Side-chain recognition in a minibinder for a phage protein

The site on this phage protein posed a problem of mixed chemistry. Its loops and strands presented aromatic and aliphatic side chains among charged and hydroxyl-bearing ones, so a binder had to cover nonpolar surface while accommodating the polar groups beside it.

Target sequence: MFLKQSRLKPYPMRRFEKTVTEEGVVKEGYAKEAETVRLELWPASSKLQSEMYGERVNDILNANANKSATIKVKDGVCIDSPTEVTHRVISKKVYTYHQVLELERVRATRGR

Starting binder, a helical protein of 79 residues: DLRPFIRLGEDLLEDPDELTKKDARAFVFDLAEYAKDIAGDLDGARSAARRFLDRVPDSVLSAKEKRRILNEAMDKAAQ

Modelled complex:
């Protein structure tokens, strides 16, 4: 099944990165350089999503992406800001020709 | 909520000259999987898949193929 490409819009995305300091501390963050991912977004509203996430469901977006999109769980997407990660990928489900993502709004980052 | 998948089906049906048997079948199977995994609504998926298949031209899928595809997709999703 092909997504209608005209419904997909470009969003900046930043790869999740994990690094280890000399002291052995794991630091997690997003790549400085942004890439582009094309998504069609809609709010989470299904009964199953409401049962699974509770009040958090209000912070969840669903997204359609082409199957070839390289976006992964934990990657950040700039939806409400042209430059700052506002959502992170929390799930990915692959279908025959496309994939569906759940994106959760992130809170302000500390120590980044 | 199945509406995002129902919308994909409507998009496929807007261009029936480009609709293939392979894509119509894939849509029905994917809809059933989405209903199982995300929406939690297999009964809704059966109804939506039937409505989609009713709008697929018989030149693309025969009535027999439509029934077979619907039953197979719903049976797989119920596993």
């Amino acid at each position: 099944m092909f997504l209608k490409q005209s419904r997909l819009k470009p969003y900046p995305m930043r790869r999740f990165e994990k690094t280890v300091t000399e002291e052995g501390v794991v630091k997690e963050g997003y790549a400085k350089e942004a890439e582009t991912v094309r998504l069609e977004l809609w709010p989470a509203s299904s009964k199953l999503q409401s049962e699974m996430y509770g009040e958090r469901v209000n912070d969840i977006l669903n997204a359609n992406a082409n199957k070839s999109a390289t976006i992964k769980v934990k990657d950040g997407v700039c939806i409400d800001s042209p430059t700052e990660v506002t959502h992170r990928v929390i799930s990915k489900k692959v279908y025959t020709y496309h994939q569906v993502l759940e994106l959760e709004r992130v809170r302000a980052t500390r120590g980044r | 909520d199945l509406r995002p998948f129902i919308r994909l089906g409507e998009d496929l049906l807007e261009d029936p000259d480009e609709l293939t048997k392979k894509d119509a079948r894939a849509f029905v199977f994917d809809l059933a999987e989405y209903a199982k995994d995300i929406a939690g609504d297999l009964d809704g998926a059966r109804s939506a898949a039937r409505r989609f298949l009713d709008r697929v031209p018989d030149s693309v899928l025969s009535a027999k193929e439509k029934r077979r595809i619907l039953n197979e997709a719903m049976d797989k999703a119920a596993q």

The binder's first helix lay against target L3, K4, R7, W42 and H98, while its second reached S46, K93 and the loop from Y95 to Y97. Each round tested a mutation on the parent, meaning the best design up to that point. All structures and outcomes here were computed, and although plausible, none was checked by experiment.

1. A26G brought a predicted loss, and the parent was kept. Binder A26, in the second helix, had rested against target T96, and the glycine variant could not be placed on the target with confidence. Removing the methyl group probably cost that contact, and glycine's flexibility may also have weakened the helix.

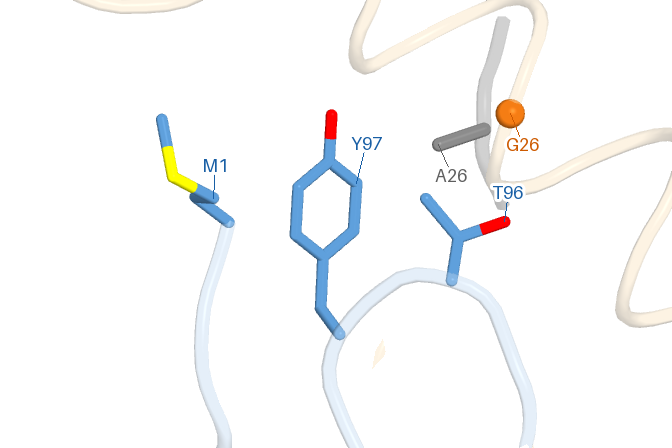
A26G near target M1, T96 and Y97, with the old side chain in gray, the new one in orange and target residues in blue. These views use one predicted model apiece and draw its polar contacts as dashes; the description keeps to bonds found in a majority of the models.

2. D30Y was predicted to be severely damaging and was discarded. Binder D30, a turn further along the second helix, had lain against target Y95 and T96, hydrogen-bonding to the backbone and side chain of T96. No reliable complex emerged with tyrosine, which presumably could not reproduce the bonding geometry of a short carboxylate.

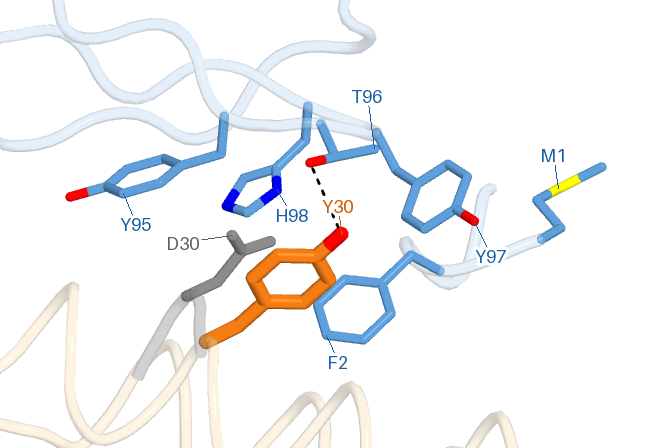
D30Y beside target Y95, T96, Y97 and H98.

3. A48I ranked far worse than the parent and was set aside. Binder A48, in the third helix, had no consistent contact with the target, so the interface did not explain why the variant's placement became uncertain. A bulky, β-branched side chain may have disturbed the packing of the binder's own helices.

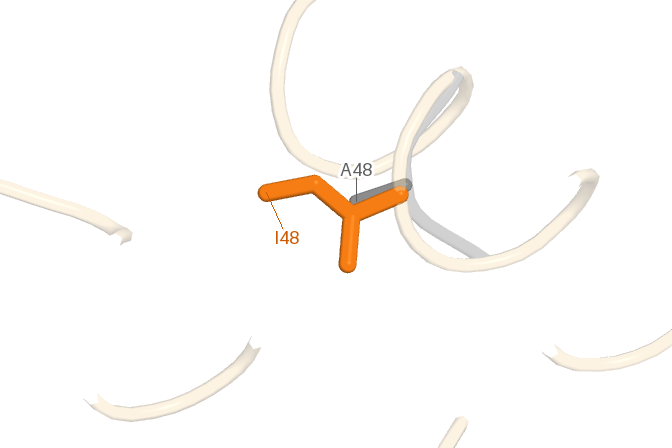
A48I laid onto the parent's pose, with no target residue near enough to be drawn.

4. With D30I, predicted affinity fell steeply, and aspartate stayed. The model found no dependable binding arrangement. Isoleucine is much smaller than tyrosine, but its side chain cannot form hydrogen bonds, which suggested that the polar fit of binder D30 to target T96 mattered as well as size.

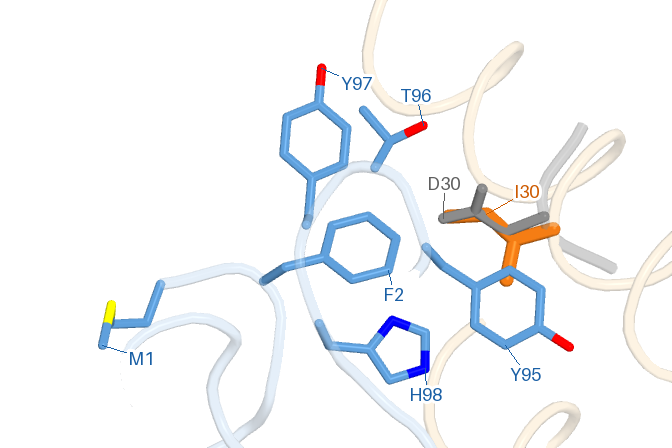
D30I with target Y95, T96, Y97 and H98.

5. D23N gave a predicted gain and became the parent. Binder D23, early in the second helix, had hydrogen-bonded to target Y97. Asparagine kept that bond and also settled against target M1 and Y97, although the salt bridge from binder E14 to target K4 disappeared. A neutral amide is cheaper to remove from water than a carboxylate, which may have suited these largely nonpolar neighbors.

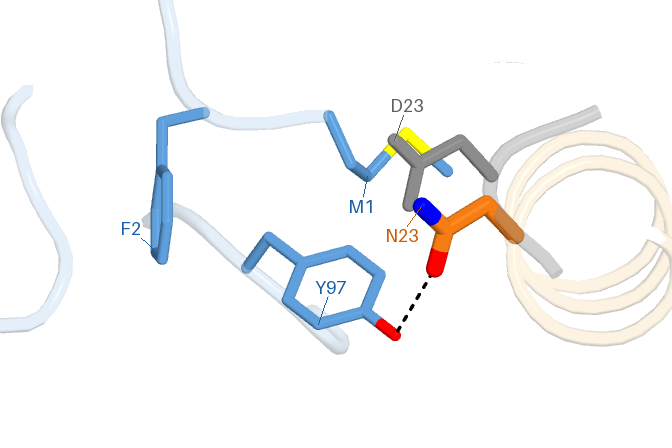
D23N near target M1, F2 and Y97.

6. D11Q was predicted to diminish binding and was not retained. In the parent, binder D11 on the first helix touched target K4 and formed salt bridges with target K4 and R7. Glutamine still touched K4 and hydrogen-bonded to its backbone, while binder Y34 gained contact with target V100. These additions apparently did not repay the loss of a negative charge beside basic residues.

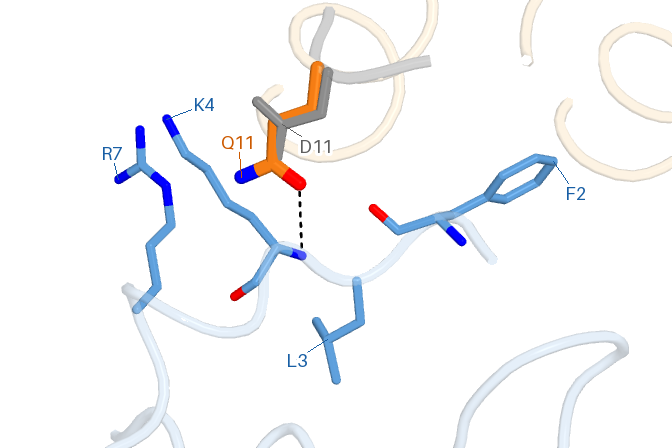
D11Q among target F2, L3, K4 and R7.

7. D11H produced a large predicted loss, leaving the parent unchanged. The variant had no trustworthy pose in which to trace contacts. Like glutamine, histidine lacked the negative charge that had paired with target K4 and R7, and its rigid ring may have been harder still to accommodate.

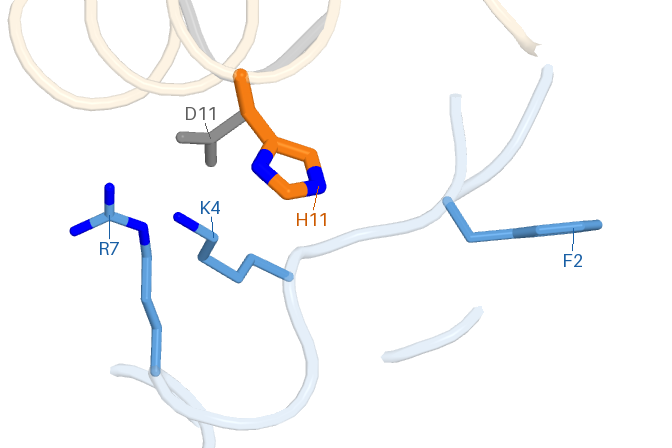
D11H superimposed on the parent's pose, with target F2, K4 and R7.

8. E33N was predicted to be advantageous and was carried forward alongside D23N. At this position in the second helix, glutamate and asparagine both lay against target Y95. Elsewhere, binder Y34 gained contact with target V100, and binder D37 lost its salt bridge to target K93. A shorter, uncharged neighbor may have suited the Y95 ring, though the contacts did not single out a cause.

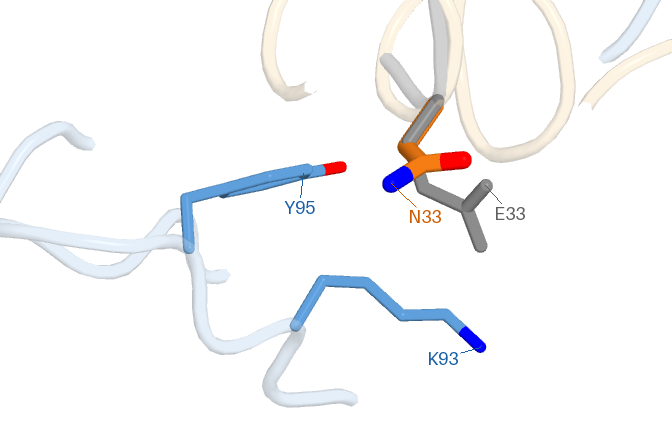
E33N beside target K93 and Y95.

9. R7Y ranked worse, so the binder kept its arginine. Binder R7, in the first helix, had lain against the target's own R7, bringing like charges together, but it had also formed a salt bridge with target E40. Tyrosine preserved the contact with target R7 and removed both the repulsion and the bridge. The pairing with E40 was evidently worth more than the repulsion cost.

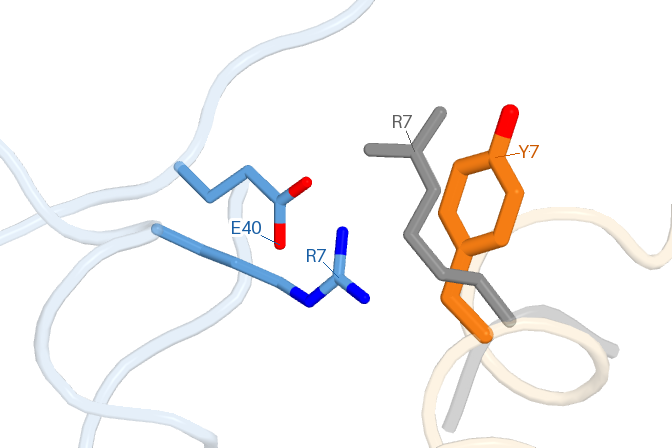
Binder mutation R7Y with target R7 and E40.

10. D30L was predicted to diminish binding sharply and was dropped. Leucine is close to aspartate in shape and favors helices, yet it too left the complex poorly defined. Taken with tyrosine and isoleucine, it pointed to the hydrogen bonds with target T96 as the likely contribution of binder D30.

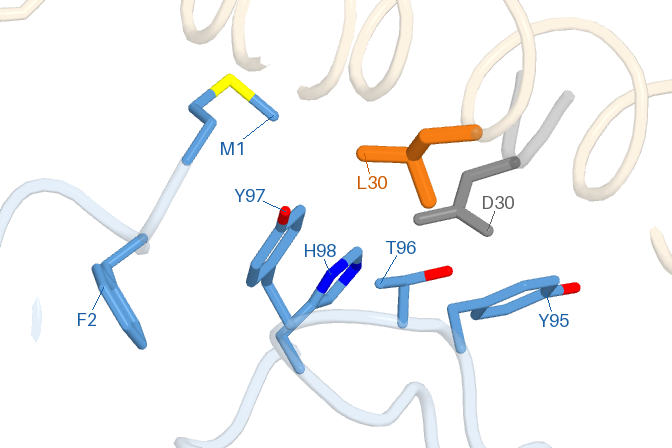
D30L next to target Y95, T96, Y97 and H98.

11. Predicted affinity fell with G40N, and the parent stood. Binder G40, in the loop after the second helix, only grazed target L48, as did asparagine. The changes lay elsewhere: binder D1 gained a hydrogen bond to target S45 and binder L8 reached target F2, while binder N33 left target Y95 and binder Y34 left target W42 and V100. Glycine may have allowed a loop conformation that kept the second helix seated.

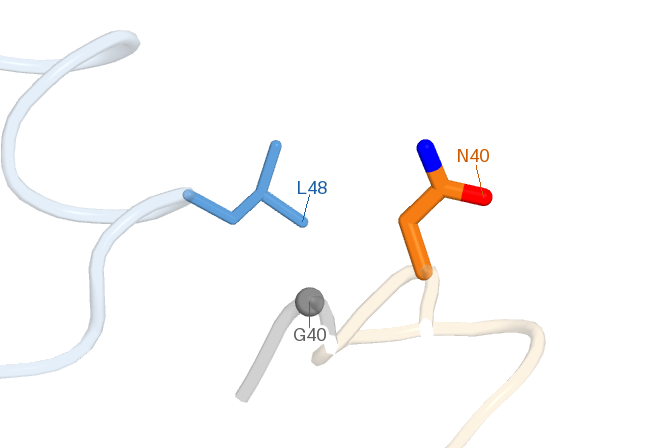
G40N near target L48.

12. P4H was predicted to boost binding greatly and joined D23N and E33N in the parent. Binder P4, near the start of the first helix, had rested on target W42. Histidine did the same, while binder Y34 lost its contact with that tryptophan. An aromatic imidazole may have complemented the indole better, or removing proline may have relaxed the helix; the contacts alone did not account for so large a gain.

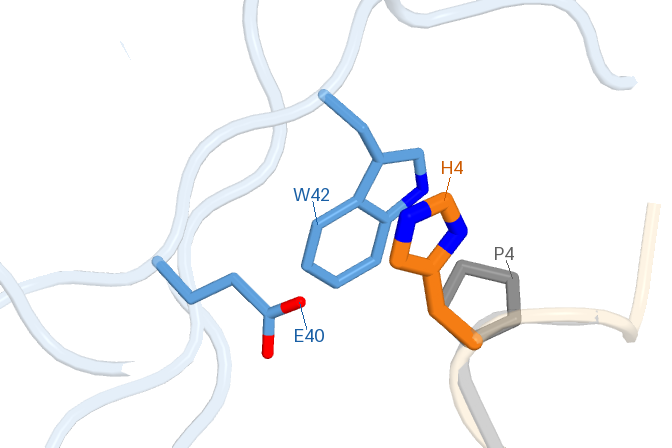
P4H with target E40 and W42.

13. Y34W led to a heavy predicted loss and was rejected. Tryptophan reached target Y95 and V100, just as binder Y34 had from the second helix. A turn away, however, binder I38 lost contact with target E102 and met target Q49. The larger ring probably shifted the end of the helix, preserving its own partners at a neighbor's expense.

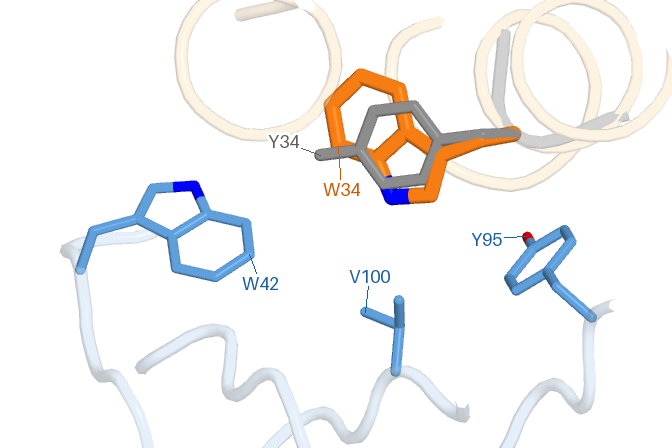
Y34W among target W42, Y95 and V100.

14. L8A ranked far worse and was not taken forward. Binder L8 had extended from the first helix to target L3 and H98. Alanine reached neither and merely brushed target F2. Binder H4 gained contact with target E40, but this seemingly could not make up for the nonpolar packing that leucine had supplied.

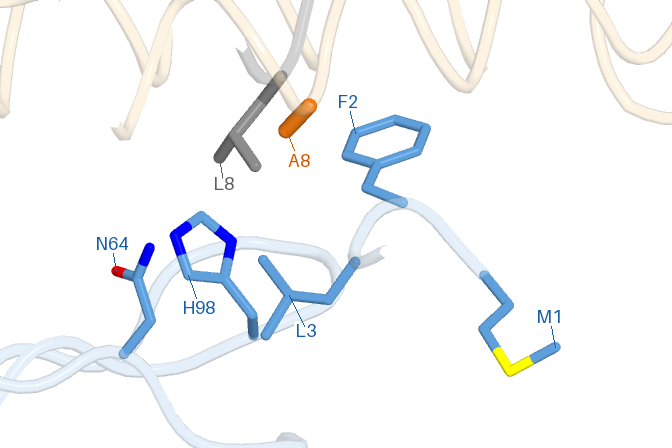
L8A near target F2, L3 and H98.

15. I38D was predicted to be highly damaging, and isoleucine remained. Binder I38, at the end of the second helix, had lain against target K93 and E102 and hydrogen-bonded through its backbone to target S46. Aspartate exchanged all of this for a hydrogen bond to target Y95. Binder Y34 also parted from target V100, and binder D37 from target K93. The position probably needed nonpolar bulk, and a carboxylate may have been repelled by E102.

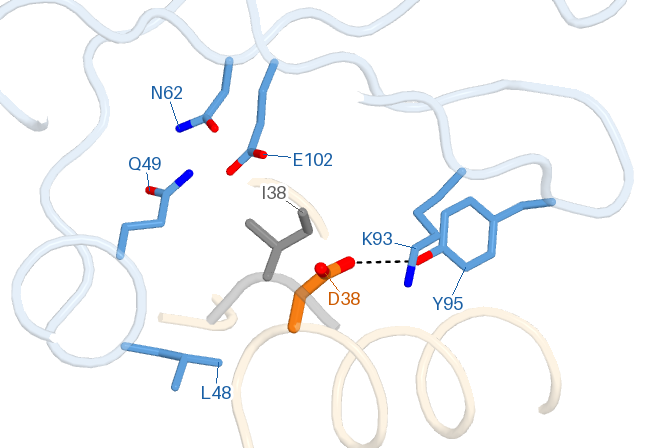
I38D with target Q49, K93, Y95 and E102.

16. With D37Y, predicted affinity dropped steeply, and the parent was retained. Binder D37, late in the second helix, touched target K93, although it no longer formed a salt bridge. Tyrosine kept that contact, but binder I38 lost target E102, as it had with Y34W. The ring may have crowded this end of the helix, and any remaining attraction between aspartate and lysine would also have been lost.

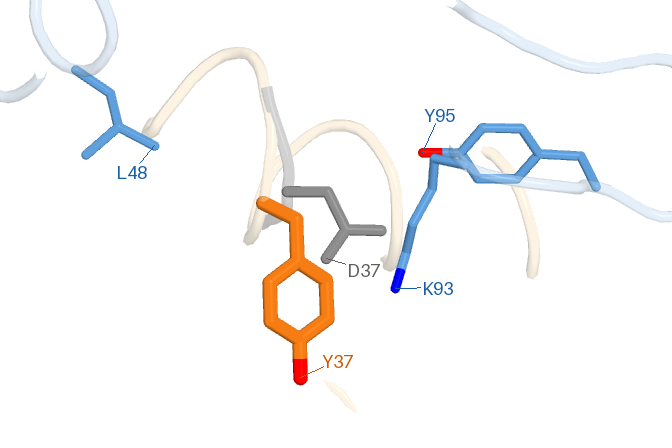
D37Y beside target L48, K93 and Y95.

The best design overall was the parent established in round 12, which carried P4H+D23N+E33N. It ranked far better than the starting binder, and its interface was predicted with confidence.

Final binder: DLRHFIRLGEDLLEDPDELTKKNARAFVFDLANYAKDIAGDLDGARSAARRFLDRVPDSVLSAKEKRRILNEAMDKAAQ

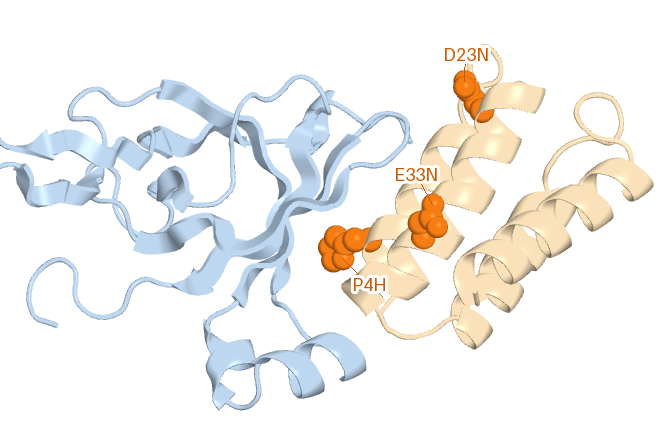
The whole final complex, with the target in pale blue, the binder in pale orange and the side chains that differ from the start as orange spheres.

Along the binder's first helix, the predictions favored histidine over proline at position 4, against target W42, and the reach of leucine at position 8, against target L3 and H98. They also favored complementary charges, with binder R7 paired to target E40 and binder D11 facing target K4 and R7.

Along the second helix, they favored compact side chains facing the target's Y95 to Y97 loop: aspartate at position 30 to hydrogen-bond with T96, alanine at 26, and neutral asparagine over the original acids at 23 and 33. Further on, the preferred binder residues were Y34 against target Y95 and V100, D37 beside target K93, and nonpolar I38 against target K93 and E102.

The predictions disfavored replacing binder D30 with a hydrophobic or aromatic residue, removing the charge at 7 or 11, trimming the side chain at 8 or 26, and placing an acid at 38. Larger side chains at 34, 37, 40 and 48 also ranked worse, even though the last two positions had little or no contact with the target.